# Side-chain swaps in a minibinder against 6-carboxy-5,6,7,8-tetrahydropterin synthase

The target was 6-carboxy-5,6,7,8-tetrahydropterin synthase from Alphaproteobacteria.

Target sequence: MIEITQEFGFDAAHYLEGAPEYRRMHGHSFYAEVTLRGEPDPETGFLRDFGEVDATLKSIRELLDHRLLNEIEGLSKPTLENLARFIFEKARAQLPEVARVKLRRPSYGQTCVYEL

Starting binder sequence: GRYLSAEEAARLIAESPAFWAGIAIQVYRDHKDDPDRSGEVLEEILANGVKDSPQRREFFRGLRAELSPEEAGRLLERALAGMTPEERARFLQ

This is the structural model for those sequences.
Amino acid sequence: MIEITQEFGFDAAHYLEGAPEYRRMHGHSFYAEVTLRGEPDPETGFLRDFGEVDATLKSIRELLDHRLLNEIEGLSKPTLENLARFIFEKARAQLPEVARVKLRRPSYGQTCVYEL
Amino acid sequence: GRYLSAEEAARLIAESPAFWAGIAIQVYRDHKDDPDRSGEVLEEILANGVKDSPQRREFFRGLRAELSPEEAGRLLERALAGMTPEERARFLQ
């Protein structure tokens, strides 16, 4: 089994229910690693063309970058966990080989991994 | 000079008036036809992105990078409509 990984980053704001500091609107930088897994095509040697991976991840970045995440359909509760799942589902819809998303929020030193 | 870690640089971007101007533009565009709905959200965005005169200028510059003067004026009008007189006075200084 082979894995390939492409990264992208985005800056977004959100707020959450709970303690007052969660309810205040906050901005963070996020970094996502999207991993595809499978066997390379014997004819081409590729698991998936990186140009297609790059294009897919850029389209997902455009949904998230400089957004208030709470305003995005499917992200009304934009926890790190729900955001990682959102990215996974969007990526896998276009790239069936997507097996894992690792989402980091460095400002708080936090990581979430969503995988099959 | 002083060098920033990747984490420190990411935090500075998220705290910048240009970042919050970008957020404001997207909320404004998403709610063009529902001014009452977006006004409170825009007010909070302004509060995070505009803390003093230099930050106000940077925020306005960020708006004007993507919006016409007329569009930027409509965005601000909507945001200010939700503010108290005290908040408006502080912002307009």
């Amino acid at each position: 089994m082979i894995e390939i990984t492409q990264e992208f980053g985005f800056d977004a704001a959100h707020y959450l229910e709970g303690a007052p500091e969660y309810r205040r609107m906050h901005g963070h930088s996020f970094y996502a690693e999207v991993t595809l897994r499978g066997e390379p095509d014997p004819e081409t040697g590729f698991l998936r063309d990186f140009g297609e991976v790059d294009a897919t991840l850029k389209s997902i970045r455009e949904l998230l970058d400089h957004r208030l995440l709470n305003e995005i359909e499917g992200l009304s509760k934009p926890t790190l966990e729900n955001l990682a799942r959102f990215i996974f589902e969007k990526a896998r819809a276009q790239l069936p080989e997507v097996a894992r998303v690792k989402l980091r929020r460095p400002s708080y030193g936090q990581t979430c991994v969503y995988e099959l | 000079g002083r060098y920033l870690s990747a984490e420190e640089a990411a935090r500075l971007i998220a705290e910048s008036p240009a970042f919050w101007a970008g957020i404001a533009i997207q909320v404004y565009r998403d709610h063009k036809d529902d001014p009452d709905r977006s006004g409170e959200v825009l007010e909070e965005i302004l509060a995070n992105g505009v803390k003093d005169s230099p930050q106000r200028r940077e925020f306005f510059r960020g708006l004007r990078a993507e919006l016409s003067p007329e569009e930027a004026g409509r965005l601000l009008e909507r945001a200010l409509a939700g503010m108290t007189p005290e908040e408006r006075a502080r912002f307009l200084q």

All structures and effects described here came from comparing computed models of the complex, and none was measured.

## The first helix and the surface around target G27

The first mutant was R11S/E44F. In the starting design, which served as the parent, binder R11 lay against target S107 and hydrogen-bonded to its backbone, while binder E44 did the same with target M25. Predicted binding was weaker. The mutant could not be placed on the target with confidence, so its contacts were unknown. Serine is probably too short to reach where arginine did, and phenylalanine has no side-chain group for a conventional hydrogen bond, but either swap could have caused the decline.

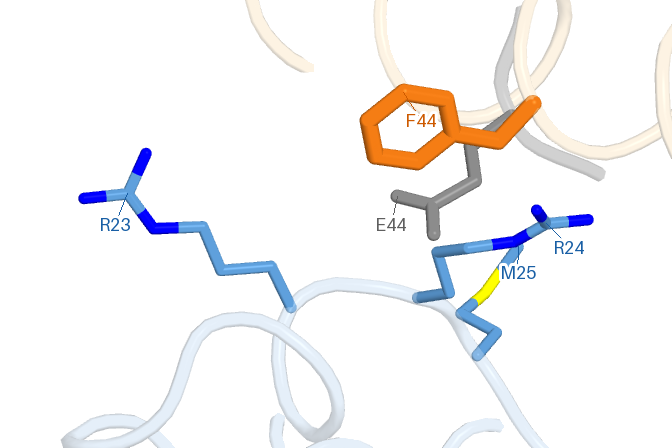
The E44F swap near target R23, R24 and M25, with the old side chain in gray, the new one in orange and target residues in blue. Dashes in these pictures mark polar contacts in a single prediction; the discussion ignores those that don't recur across predictions.

F19E changed a residue of the binder's second helix whose ring rested against target D11, A12, G27 and H66. Predicted binding became much weaker, and no reliable arrangement of the complex emerged. Glycine and alanine leave their backbone exposed, offering a surface that a flat, nonpolar ring can cover well. Glutamate probably lost this fit and also brought a negative charge close to that of target D11.

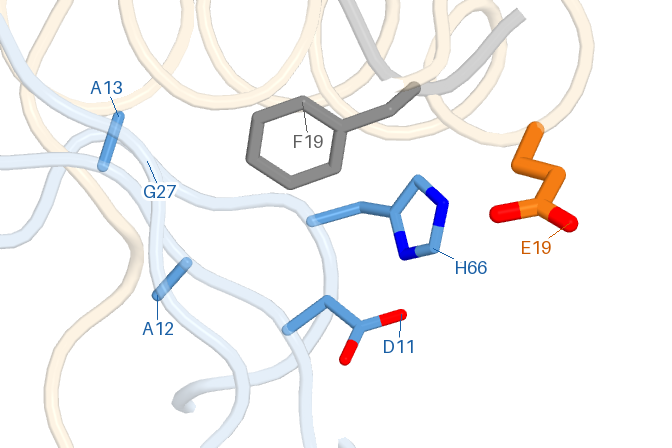
F19E laid onto the parent's pose, beside target D11, A12, A13, G27 and H66.

In A14H/E44Y, the swaps replaced binder A14, whose methyl group touched target G27 and H28, and E44, the hydrogen-bond partner of the target M25 backbone. This mutant was predicted to bind more weakly than the parent. Its position on the target was uncertain. A histidine ring may have been too large for a site so near the target's strand, although the tyrosine could equally have been responsible.

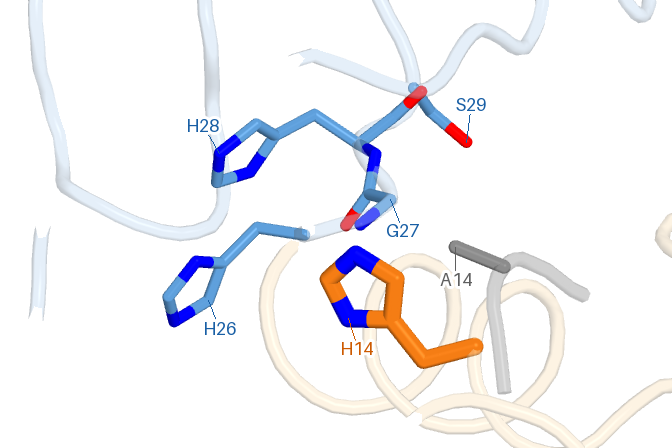
A14H superimposed on the parent's pose, with target H26, G27, H28 and S29.

The swap I23E fell one helical turn beyond binder F19, where the isoleucine leaned against target H66 and R67. The result was much weaker predicted binding, with no trustworthy model of the contacts. A nearby arginine might seem to invite an acidic partner, but its long aliphatic stem also provides a surface for nonpolar side chains. Position 23 probably lay in a sheltered spot where a carboxylate would lose its water without gaining a well-placed partner.

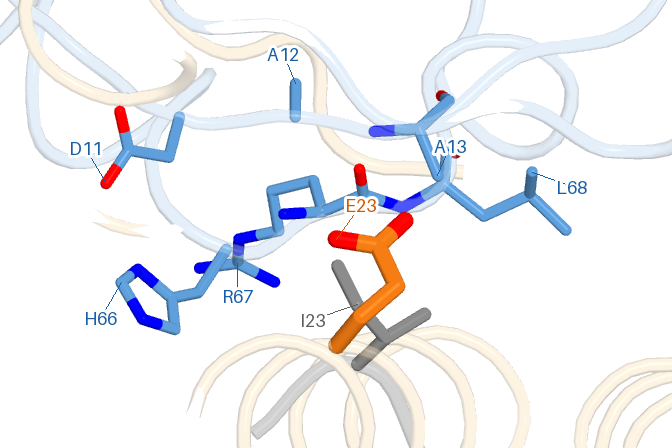
I23E placed on the parent's pose, among target D11, A12, A13, H66, R67 and L68.

A14N/E44Y again altered the binder alanine beside target G27 and H28 and the glutamate beside target M25. Once more, predicted binding was weaker, and the complex was too uncertain to interpret. Replacing histidine with the smaller asparagine had not restored the parent's performance. Because both mutants carried E44Y, the cause could have been the shared tyrosine, crowding at position 14, or both.

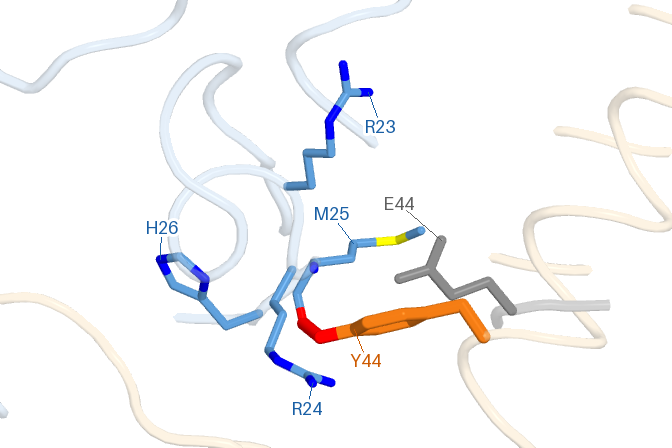
The E44Y swap, shown with target R23, R24, M25 and H26.

The next mutant was A10L/F19Y. Binder A10 had formed a hydrogen bond to target S29 through its backbone, and F19 had covered target D11, A12, G27 and H66. Binding was predicted to be far weaker, and the model settled on no dependable placement. Leucine may have pushed the first helix away from the target, or the tyrosine hydroxyl may have found neither room nor a partner. The pair therefore did not establish whether position 19 could accept another aromatic ring.

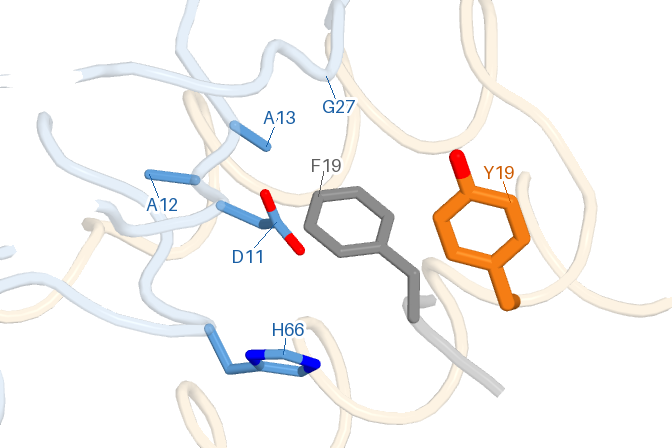
F19Y overlaid on the parent's pose, next to target D11, A12, A13, G27 and H66.

## The target's G27 strand and the region from H66 to E71

A14Q/Q26Y combined a swap at the binder alanine facing target G27 and H28 with one at the glutamine lying along target R67. Predicted binding was much weaker than in the parent. No convincing complex was obtained. Tyrosine can stack against arginine, but any such benefit was not apparent here. Both swaps added bulk, and either might have held the binder away from the target.

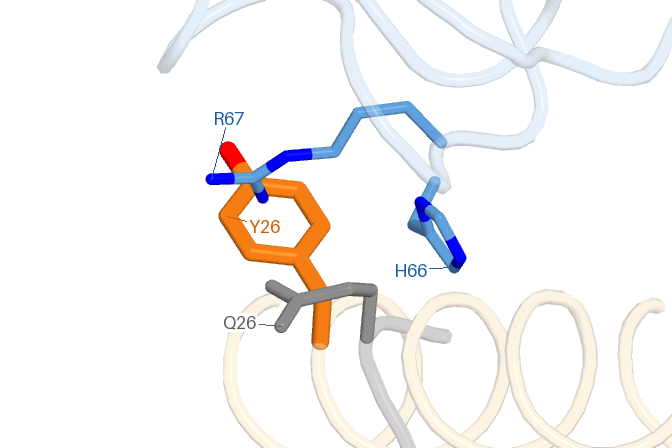
Q26Y laid onto the parent's pose, near target H66 and R67.

In E7D/A14L, the affected binder residues were E7, which touched target P106, and A14, next to target G27 and H28. The prediction was for weaker binding, again without a well-defined placement. Aspartate has less reach than glutamate and is less favorable in a helix, while leucine needs much more room than alanine. Larger residues at position 14 had now fared poorly whether polar or nonpolar. This suggested a limit on size, though each had been accompanied by another swap.

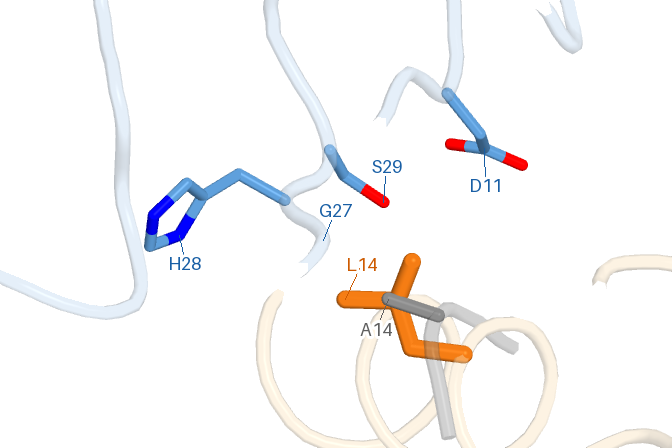
The A14L swap, with target D11, G27, H28 and S29.

A14S/Q26N returned to the binder alanine at target G27 and H28 and the glutamine at target R67. Predicted binding was stronger, and this mutant became the parent. Binder S14 formed a hydrogen bond to the backbone of target G27, and binder N26 formed one to the backbone of target H66 while still touching R67. Binder I13 also gained contact with target G27. In exchange, binder W20 drew away from target G27 and V27 from target L68, and H31 lay less closely against target E71.

Both new side chains were short and polar, which probably let them reach the target's backbone without crowding it. Serine in particular adds a hydroxyl to alanine with little extra volume. How the gain was divided between the swaps remained unknown.

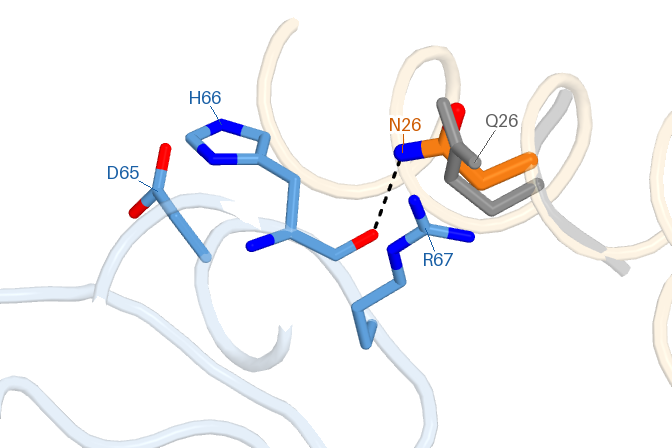
The Q26N swap beside target D65, H66 and R67.

V41I added a single carbon to a residue in the binder's third helix that had been touching target M25. The mutant was predicted to bind more strongly and replaced the parent. Binder I41 now met target L68 and E71 instead, while binder N48 loosened its contact with target R24. Isoleucine keeps the branched, nonpolar character of valine but reaches farther, which probably allowed a better fit against the target's leucine and the aliphatic part of its glutamate.

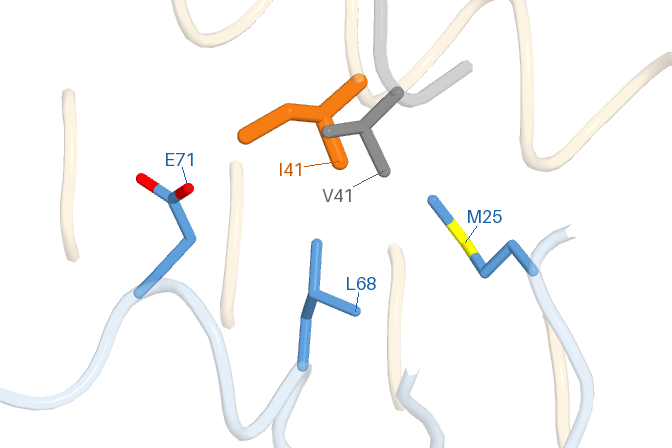
The V41I swap, with target M25, L68 and E71.

## The target's R24–H26 stretch and H66 loop

The mutant W20F/N48L changed binder W20, which spread across target A13, M25 and H26, and N48, which only grazed target R24 and M25. Predicted binding was far weaker, and the binder's position could no longer be assigned reliably. Phenylalanine is aromatic but smaller than tryptophan, and it may have left part of this broad patch uncovered. A poor fit of leucine at position 48 could not be excluded.

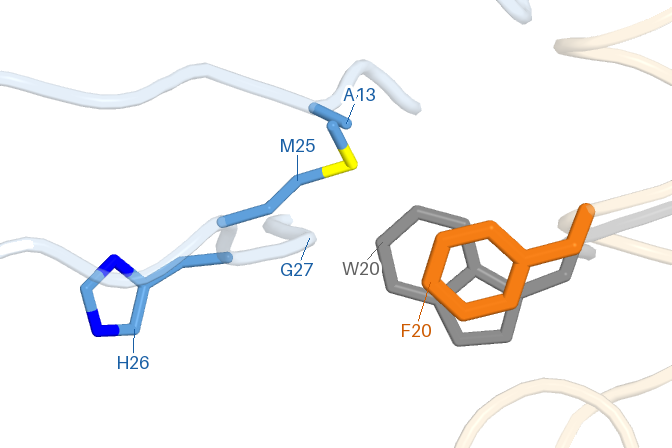
The W20F swap, shown against target A13, M25, H26 and G27.

N26A removed the binder amide that hydrogen-bonded to the backbone of target H66 and lay beside R67. On its own, this swap gave weaker predicted binding. Alanine still touched target R67, but the hydrogen bond was gone, as were a salt bridge from binder D30 to target R67 and the contact between binder I41 and target L68. Since alanine generally suits a helix better than asparagine does, the loss pointed to the interface. The amide probably helped hold this target loop in register with the binder.

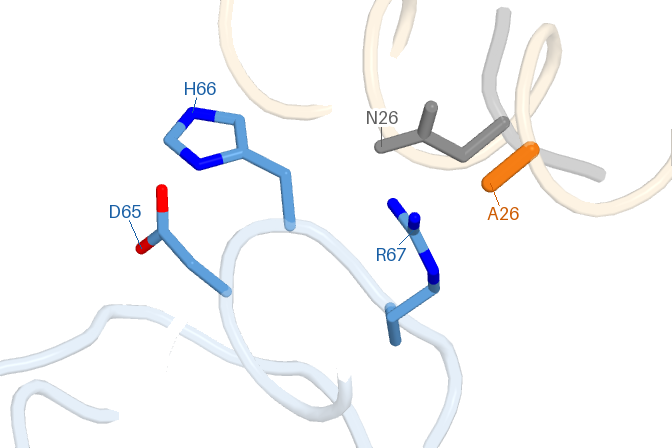
The N26A swap near target D65, H66 and R67.

With I23M, a longer, unbranched side chain replaced the binder isoleucine that rested on target H66 and R67. Predicted binding was weaker. Methionine kept those contacts and extended to target A13 and L68, but binder H31 lost its hydrogen bond to target E71. Touching more of the target was evidently not sufficient. The longer chain may have displaced the second helix a little, and a flexible side chain also gives up more freedom when it is fixed in an interface.

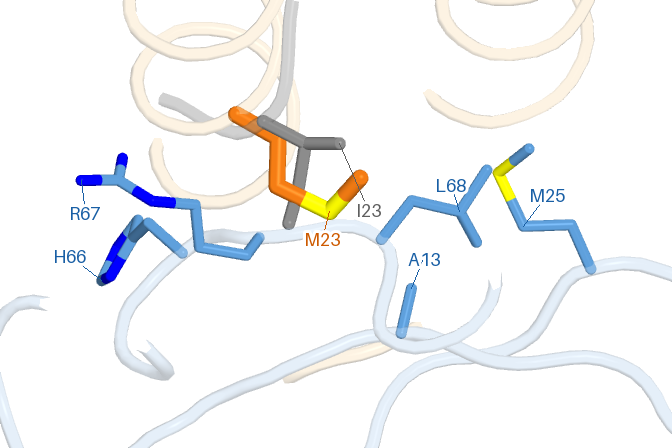
The I23M swap among target A13, M25, H66, R67 and L68.

## The target's P106 edge and the R24 and H66 loops

A6P lay near the start of the binder's first helix, where alanine only brushed target P106. Predicted binding was essentially unchanged, and the parent was retained. The proline made no consistent contact with the target. Proline is often tolerated in the first turn of a helix, and the alanine had little contact to lose, which may explain the neutral result.

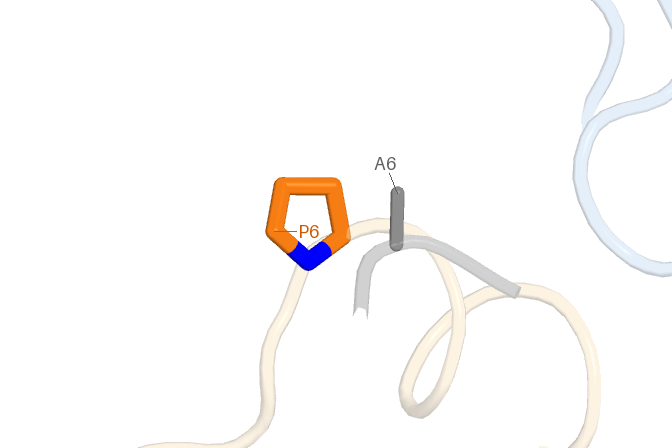
The A6P swap, with no target residue close enough to be drawn.

W20L/N26L placed leucine at binder W20, which covered target A13, M25 and H26, and at N26, which adjoined target R67 and bonded to the H66 backbone. Much weaker binding was predicted, and the modelled complex was unreliable. Leucine resembles asparagine in shape but cannot make its hydrogen bond, and it offers far less surface than tryptophan. Both explanations agreed with the earlier mutants at these positions, although their shares could not be separated.

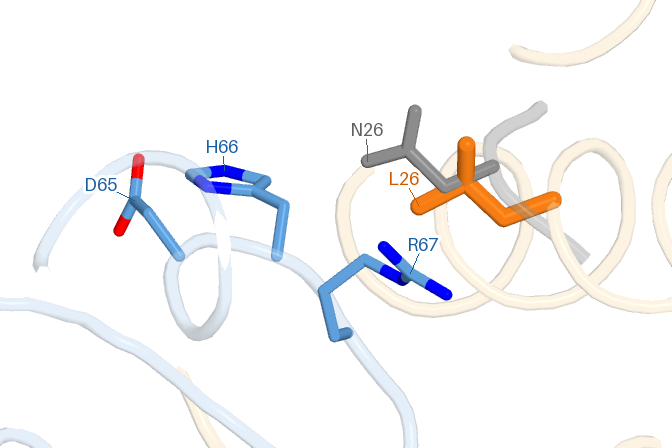
The N26L swap, with target D65, H66 and R67.

I23V/N48V replaced the binder isoleucine against target H66 and R67 and the asparagine at the fringe of target R24 and M25. Predicted binding was stronger, and both swaps were kept. Binder V23 retained the contact with target H66 but not R67, and binder V48 settled against target R24. A compact, branched residue at position 23 may have let the second helix sit closely, consistent with the poorer results for methionine and glutamate. Valine at position 48 may instead, or in addition, have suited the stem of the target's arginine. Neither swap was tested alone.

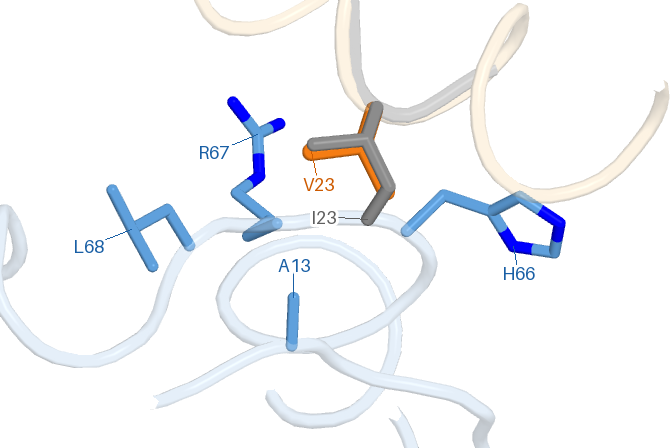
The I23V swap beside target A13, H66, R67 and L68.

## The interface as a whole

The best design carried A14S/I23V/Q26N/V41I/N48V. Its predicted binding was much stronger than that of the starting design, and its interface was modelled with confidence.

Final binder sequence: GRYLSAEEAARLISESPAFWAGVAINVYRDHKDDPDRSGEILEEILAVGVKDSPQRREFFRGLRAELSPEEAGRLLERALAGMTPEERARFLQ

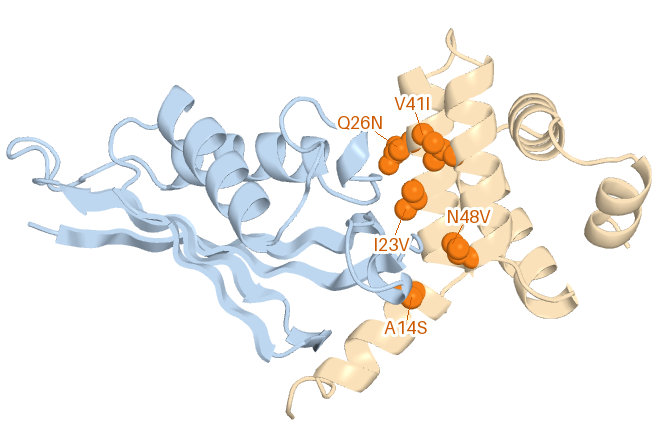
The whole final complex, with the target in pale blue, the binder in pale orange and the side chains that differ from the start as orange spheres.

The predictions favored an aromatic center surrounded by compact side chains. Binder F19 covered target D11, A12, A13, G27 and H66, and W20 covered target A13, M25 and H26. Every mutant that altered either ring had much weaker predicted binding, although only F19E was tested alone. Branched, nonpolar binder residues lay around them: I13 at target D11 and G27, V23 at H66, I41 at L68 and E71, and V48 at R24.

Where the target offered its backbone, the models favored short polar residues, with binder S14 bonding to target G27 and N26 to target H66. Charged and polar pairs completed the interface, as binder D30 formed a salt bridge with target R67, and binder R37 and H31 engaged target E71 through a salt bridge and a hydrogen bond, respectively. Binder A6 and A10 lay against target S107, and E44 remained beside target M25.

The clearest predicted liabilities in the binder were glutamate at position 19 or 23, the longer methionine at 23, and loss of the amide at 26. On the less certain evidence of paired swaps, the predictions also favored keeping position 14 small, retaining tryptophan at 20 and avoiding aromatic residues at 44.